Engineer: The target is an RNA-binding S4 domain-containing protein from Roseobacteraceae: MTDSSGIPSMRIDKWLWHARFFKTRGRASEIAGSGGLRVNGARISKPAHLVRVGDVLTFQQERQTRIVEITRMTERRGPAPEAQSAYIDCSPEPVHDPGAPQSLPGRPDKKQRRQARQSGLGRLE

The starting nanobody is: QVQLQESGGGLVQAGGSLRLSCAASGSTISNKWSGWYRQAPGKQREFVAISRNGRTKYAGSVKGRFTISRDNAKNTVYLQMNSLEPEDTAVYYCNVLLDLRFYWGQGTQVTVSA

Predicted structure:
């Protein structure tokens, strides 16, 4: 798919699904429509929002902040190596917890779950 | 606001080498993702290389021939391009990831003749 200038573009929900960030396109659409997705730092609200090579996506996936740079438009949801070739992963390193899940003595307030540091890259709940 | 200025492009024969520089001003690029894209006439722009804090990634078509490096004291990212081929002919753009978006330079032309 190309825009009127000949620059290839596609819907963000389809790209996320093709790149295997979500198992279904419906889930990708849900995230893109919920306000949980930024394109180049700007929050978007429509699953049909068009993305292009060089765009930076920020979103949560399985409690991990993902920051990815699109390097290629996709033709299909192919195997994982094909999907991974479509982006550069600029995400912060995931927190490794070898004892997870781990209960704390005394429960913290769940609205303000244990004070993980906040960053511009994402939040923990 | 960050500004990026590429330099070092030019005409070179196949098999030759060039070193591109991208000097940043207005913001430090140390500990930020920064790298290079290229765009040939009539083609989509194409990822070339990116780096952050010693971590590097390259496009398959340039791996082993191109090396990205930095001088943080000069706020500059470099692309050493060896064993150049005519297919490497393009405008080369540097970028830096700040505030969840890329800022881009204006580009430098690289032309590789047979």
């Amino acid at each position: 798919m190309t825009d009127s200038s000949g620059i290839p573009s596609m819907r963000i929900d389809k790209w996320l699904w093709h790149a295997r960030f979500f198992k279904t396109r419906g889930r990708a659409s849900e995230i893109a429509g919920s306000g949980g997705l930024r394109v180049n730092g700007a929050r978007i609200s429509k699953p049909a929002h068009l993305v292009r090579v060089g765009d930076v996506l920020t979103f949560q996936q399985e409690r991990q902040t993902r920051i990815v740079e699109i390097t290629r438009m996709t033709e299909r949801r192919g195997p994982a190596p094909e999907a991974q070739s479509a982006y550069i992963d600029c995400s912060p390193e995931p927190v490794h917890d070898p004892g997870a899940p781990q209960s704390l003595p005394g429960r913290p307030d769940k609205k303000q779950r244990r004070q993980a540091r906040q960053s511009g890259l994402g939040r923990l709940e | 606001q960050v500004q990026l200025q590429e330099s070092g492009g030019g005409l070179v024969q196949a098999g030759g080498s060039l070193r591109l520089s991208c000097a940043a001003s207005g913001s430090t690029i140390s500990n930020k993702w920064s790298g290079w894209y290229r765009q040939a006439p009539g083609k989509q722009r194409e990822f070339v290389a990116i780096s952050r804090n010693g971590r590097t990634k390259y496009a398959g078509s340039v791996k082993g021939r191109f090396t990205i490096s930095r001088d943080n004291a000069k706020n500059t990212v470099y692309l050493q391009m060896n064993s150049l081929e005519p297919e490497d002919t393009a405008v080369y753009y540097c970028n830096v990831l700040l505030d969840l978006r890329f800022y881009w330079g204006q580009g430098t032309q690289v032309t590789v003749s047979a």

Analyst: All structures and binding outcomes here are computed predictions rather than measurements.

Engineer: Is K32R+T56I, numbering sequentially along the nanobody, deleterious to binding?

Analyst: No, it is predicted to be advantageous, and this variant becomes the reference, the best design so far. Neither CDR1 position 32 nor CDR2 position 56 touches the target consistently, before or after, so contacts don't explain the gain.

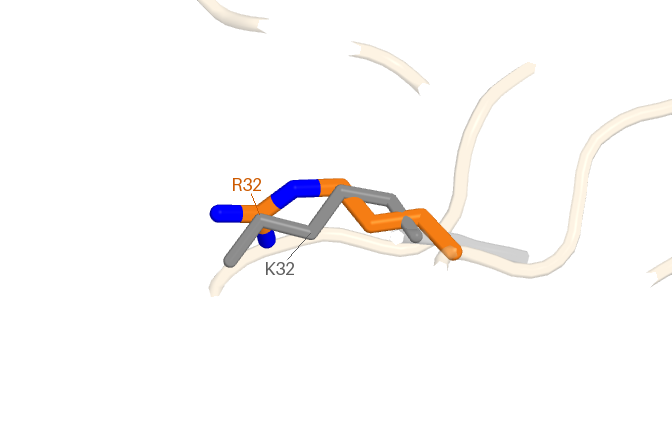
K32R, with no target residue close enough to draw; close-ups show old side chains gray, new ones orange and target residues blue. Each close-up shows one of several predicted models, with close polar atoms joined by dashes; only those that persist from model to model count as bonds in the text.

Engineer: If we make I50H+L100T, do we lose affinity?

Analyst: Yes, predicted affinity falls sharply. In CDR3, L100 lies against target T58 and forms a backbone-to-backbone hydrogen bond with target G41; the smaller, polar threonine only grazes that patch. H50 in CDR2 gains a hydrogen bond to target E69, but the effects of the two changes can't be separated.

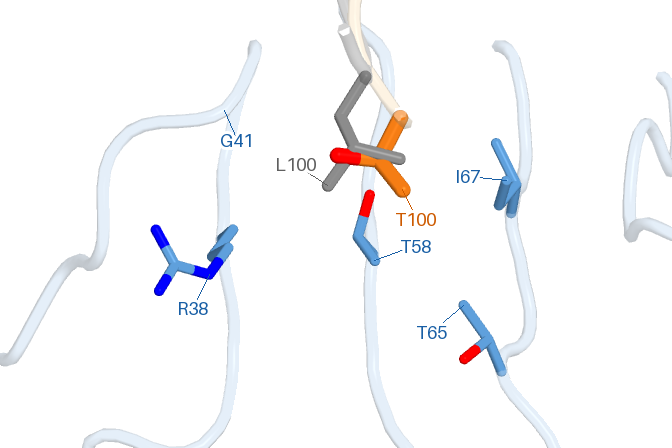
L100T beside target G41, T58 and I67.

Engineer: Tell me whether W33Q+K57R binds better or worse than the reference.

Analyst: Far worse, by prediction. W33 in CDR1 rests on target C90, and K57 in CDR2 on target I88. Removing the large aromatic ring may matter, but the variant has no reliable pose to interpret.

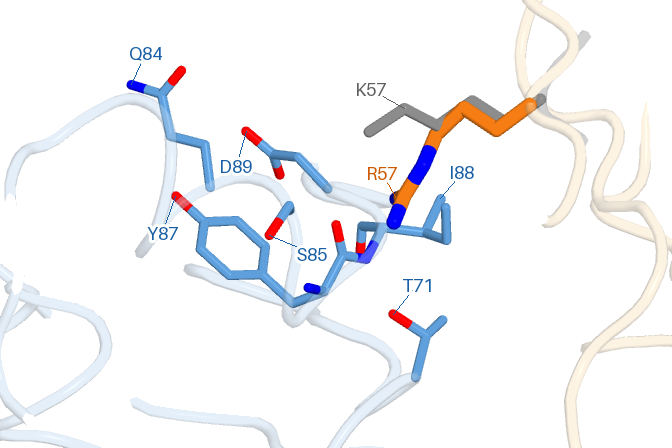
K57R, overlaid on the reference pose, near target Y87, I88 and D89.

Engineer: Does the R101I variant represent an improvement?

Analyst: No, a large predicted regression. R101 in CDR3 lies against target N40, and with isoleucine the binder can't be placed with confidence. That polar loop residue may suit a long, flexible, polar neighbor better than a branched hydrocarbon.

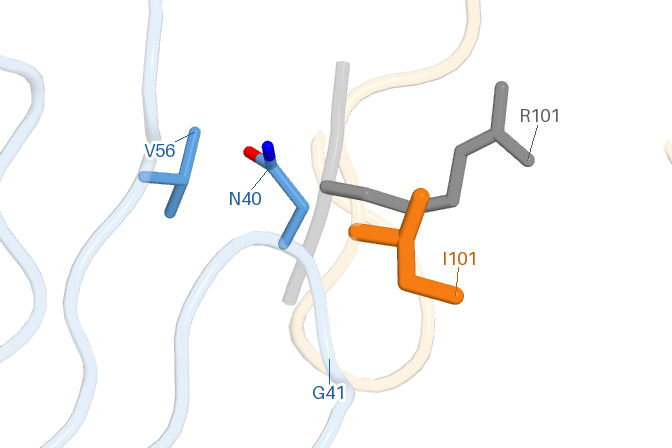
R101I beside target N40, G41 and V56.

Engineer: Is this binder improved by L100Y?

Analyst: It appears not; modelled binding worsens. Tyrosine keeps the bond to target G41 and packs against R38, T58 and I67. However, the pose shifts, and framework residues Y37, Q44 and F47 lose contact with target G54, P8 and T71, respectively. Fitting the ring seems to cost packing elsewhere.

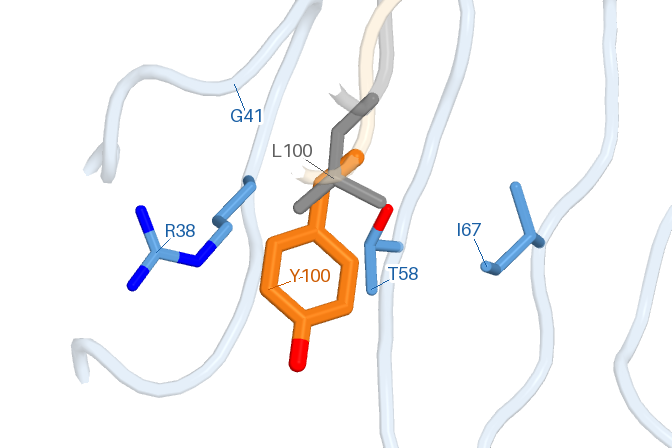
L100Y among target R38, G41, T58 and I67.

Engineer: Is L97M deleterious to binding?

Analyst: No, it is predicted to help, and it joins the reference. This CDR3 residue contacts target V56 and C90 both before and after. The longer, unbranched methionine may simply conform better to that hydrophobic surface.

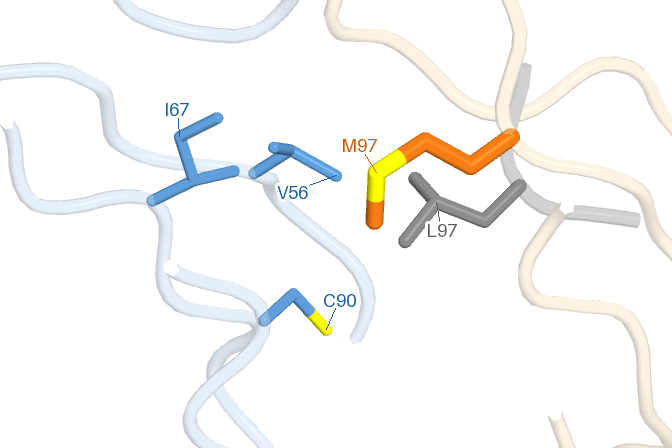
L97M near target V56, I67 and C90.

Engineer: If we make I50T+F102D, do we lose affinity?

Analyst: Yes, expected affinity drops steeply, and no dependable pose emerges. Binder I50 only brushes target E69 and I88, while F102 in CDR3 covers target V56 and E69. Aspartate would remove that cover and put a negative charge near E69, a plausible cause, though I50T may contribute.

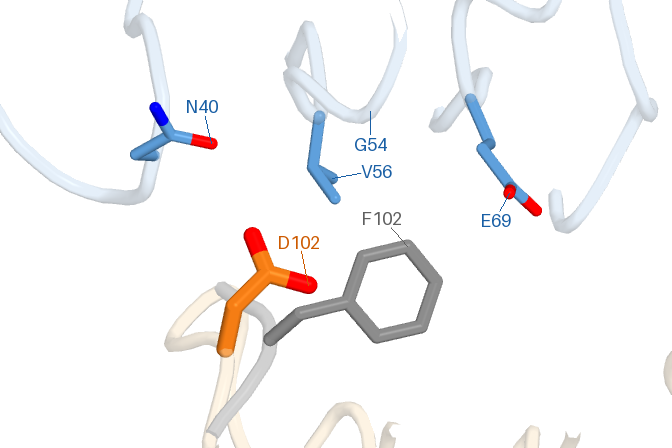
F102D, overlaid on the reference pose, near target V56 and E69.

Engineer: Tell me whether R55I+L100W leaves binding better or worse.

Analyst: Much worse in the prediction, with the binder's placement uncertain. R55 in CDR2 hardly reaches target D89, whereas L100 fits against target T58 and I67. Tryptophan may be too bulky there, but this pair doesn't isolate it.

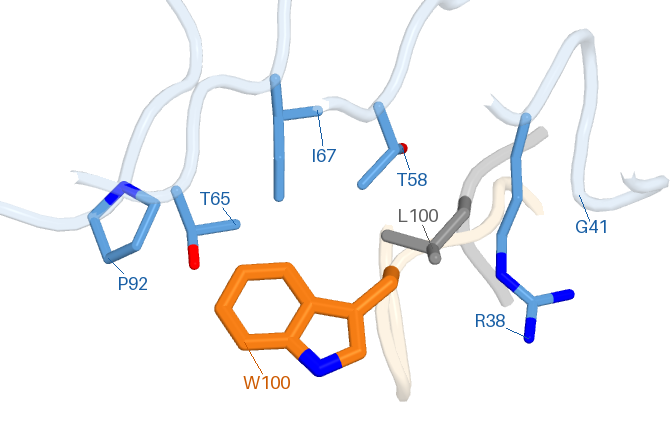
L100W near target R38, G41, T58 and I67.

Engineer: Does L100Y represent an improvement now that M97 is present?

Analyst: No, a large computed regression. Tyrosine retains the target G41 bond and I67 contact but loses T58. Binder M97 gains target I67, while binder Y37 loses target V53. Preserving the backbone bond is apparently not enough.

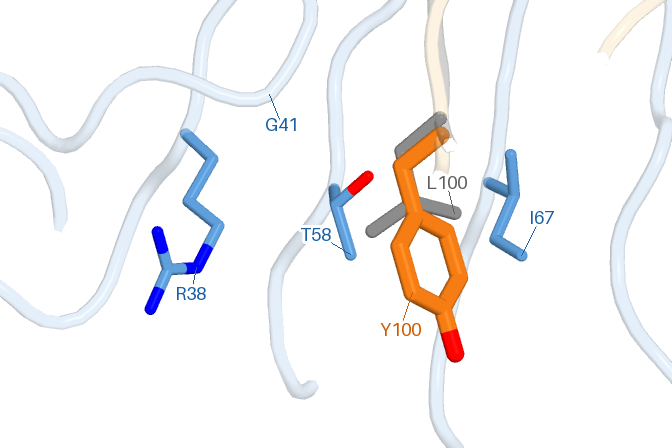
L100Y beside target R38, G41, T58 and I67.

Engineer: Is the binder improved by G54F+I56R?

Analyst: It appears not; predicted binding is about the same, so the reference stays. Neither CDR2 position makes a persistent target contact before or after, which may be why added bulk and charge are tolerated.

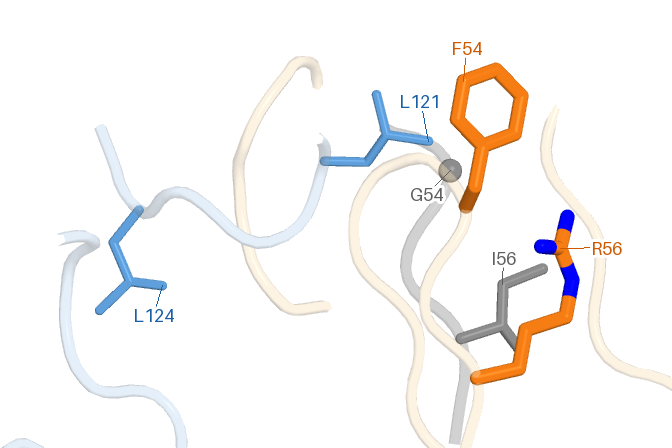
G54F+I56R with target L121 and L124.

Engineer: Is G54T+F102L deleterious to binding?

Analyst: No, it is modelled as advantageous, and both changes enter the reference. L102 keeps target V56 and E69 and adds target G54, which binder Y37 lets go. Binder K57 gains a hydrogen bond to the backbone of target Y87. Binder T54 makes no lasting contact, so a better fit by leucine is plausible, although neither change is isolated.

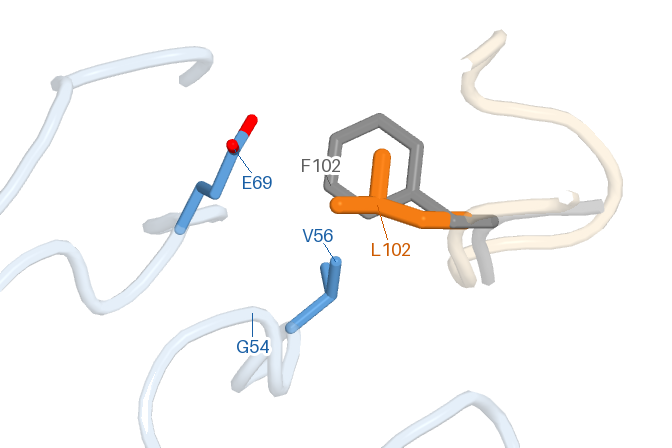
F102L beside target G54, V56 and E69.

Engineer: If we make W33L, do we lose affinity?

Analyst: Yes, predicted affinity falls a long way. Leucine still touches target C90, but the pose moves and binder K57 loses its bond to target Y87. Tryptophan's broad ring may help set the binder's orientation.

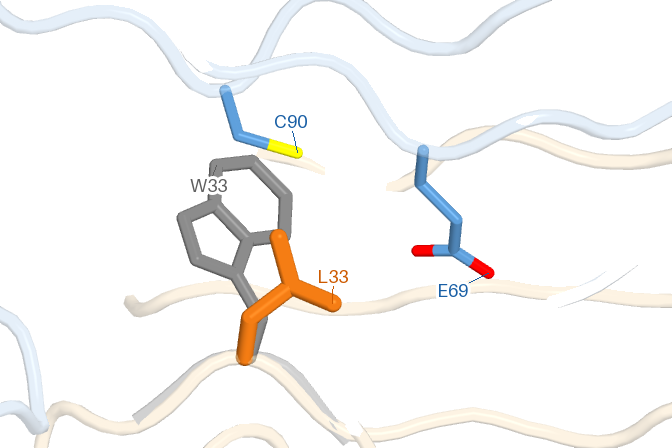
W33L near target E69 and C90, with the reference overlaid on the new pose.

Engineer: Tell me whether L100I+L102Q binds better or worse than the reference.

Analyst: Far worse, as computed, and without a trustworthy pose. The changes alter the branching beside target T58 and I67 and put a polar amide beside target V56. Either could spoil the packing the leucines provide.

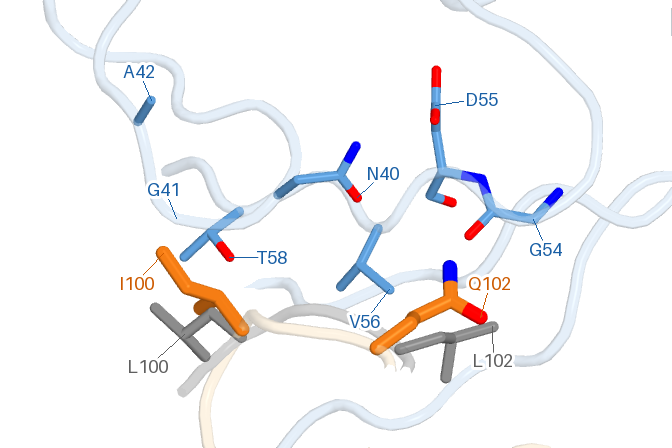
L100I+L102Q, overlaid on the reference pose, near target G41, G54, V56 and T58.

Engineer: Does D99N+R101N represent an improvement?

Analyst: No, a severe predicted regression, with no clear binding pose. Binder D99 only skims target G41, while R101 rests on target N40. Losing arginine's reach would fit the R101I result, but both CDR3 charges disappear together here.

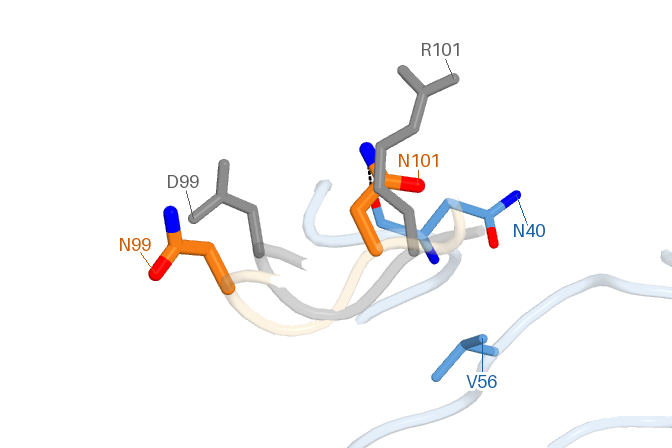
D99N+R101N with target N40 and V56.

Engineer: Is this binder improved by W33Y+R101W?

Analyst: It appears not; modelled binding worsens greatly and the pose is unresolved. The ring facing target C90 shrinks, and a bulky aromatic replaces the arginine at target N40. Both positions are sensitive to other single changes, so either could be responsible.

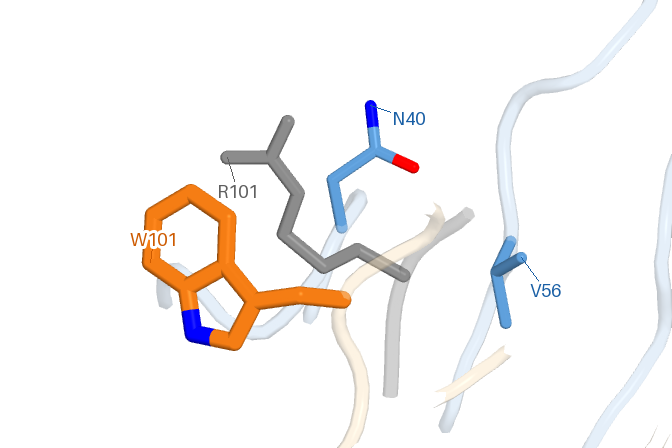
R101W, overlaid on the reference pose, near target N40 and V56.

Engineer: Is M97L+L102F deleterious to binding?

Analyst: Yes, strongly so in the prediction. L97 still meets target V56 and C90, and F102 meets target V56 and E69 but not G54. Binder T54 remains, so it can't sustain the earlier gains alone; this supports keeping M97 and L102 together.

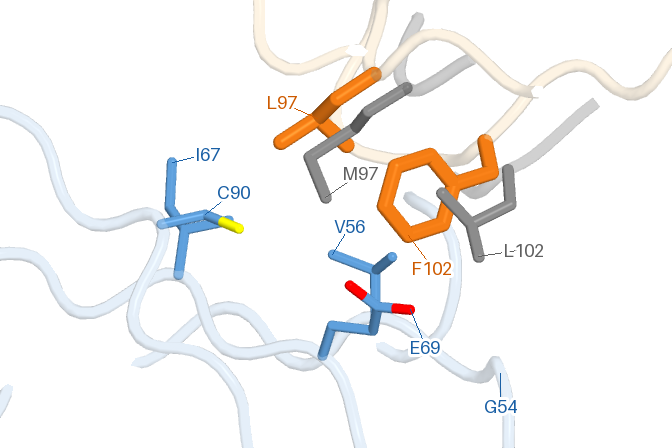
M97L+L102F among target G54, V56, E69 and C90.

Engineer: If we make R55K+K57F, do we lose affinity?

Analyst: Yes, expected affinity falls heavily, and no convincing pose remains. Binder R55 merely grazes target L121, but K57 lies along target I88 and bonds to the Y87 backbone. A phenylalanine side chain can't donate that hydrogen bond, which suggests a cause without excluding R55K.

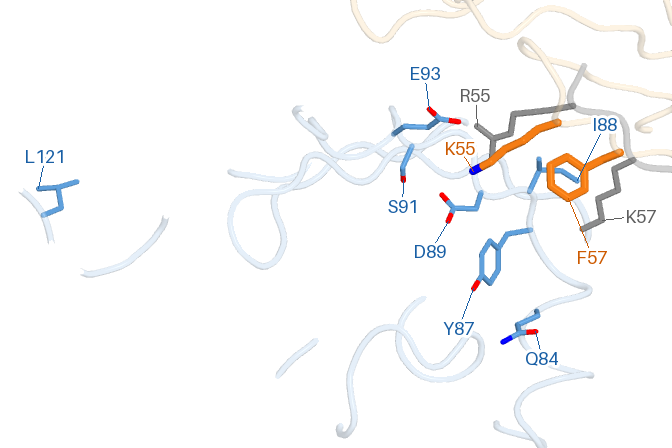
R55K+K57F near target Y87, I88, D89 and L121.

Engineer: Tell me whether L100I alone leaves binding better or worse.

Analyst: Far worse, by prediction. Isoleucine touches target G41 and T58 but loses the G41 hydrogen bond and the I67 contact. It matches leucine in size, so branching next to the backbone is the likely problem, as it may be with threonine.

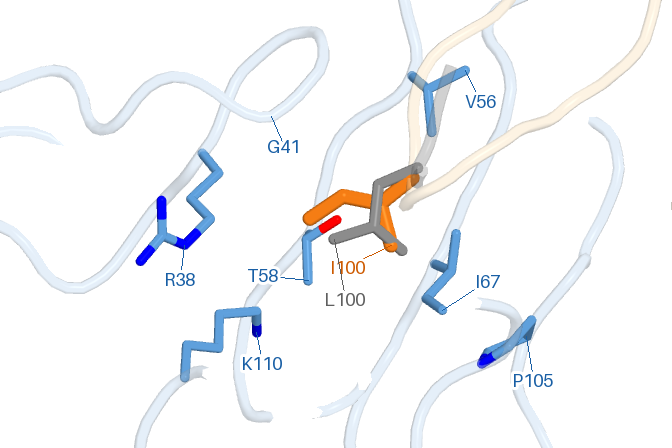
L100I beside target G41, T58 and I67.

Engineer: Which design is best overall?

Analyst: The one carrying K32R+G54T+T56I+L97M+F102L, predicted to bind far better than the start, with a confidently modelled interface: QVQLQESGGGLVQAGGSLRLSCAASGSTISNRWSGWYRQAPGKQREFVAISRNTRIKYAGSVKGRFTISRDNAKNTVYLQMNSLEPEDTAVYYCNVMLDLRLYWGQGTQVTVSA

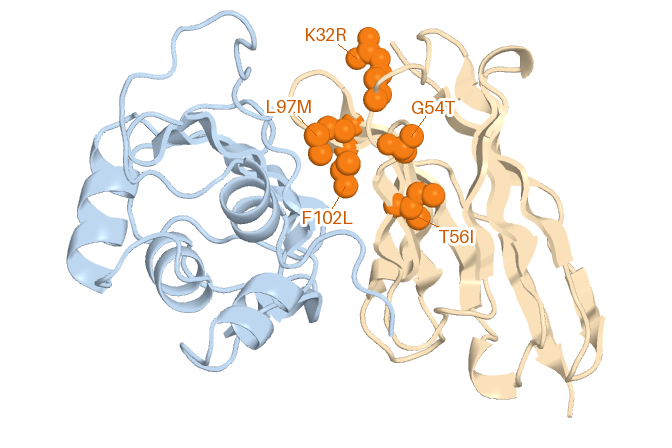
The final complex, with the target pale blue, the binder pale orange and side chains that differ from the start as orange spheres.

Engineer: What does this target want from a binder?

Analyst: The predictions favor closely fitting aliphatic side chains in CDR3: methionine at 97 against target V56 and C90, leucine at 102 against target G54, V56 and E69, and leucine at 100 against target T58 and I67, its backbone bonded to G41. Around these, they favor a broad aromatic W33 on target C90, a long, polar R101 at target N40, and K57 as a hydrogen-bond donor to target Y87. Framework Y37 bonds to target E69 and F47 covers target T71 and I88, though neither is varied.

They disfavor aromatic or beta-branched residues at binder position 100, leucine at 33 and isoleucine at 101. Polar residues at 102 and replacements for K57 also look unfavorable, on paired changes only. Binder positions 54 and 56 appear to leave the most freedom.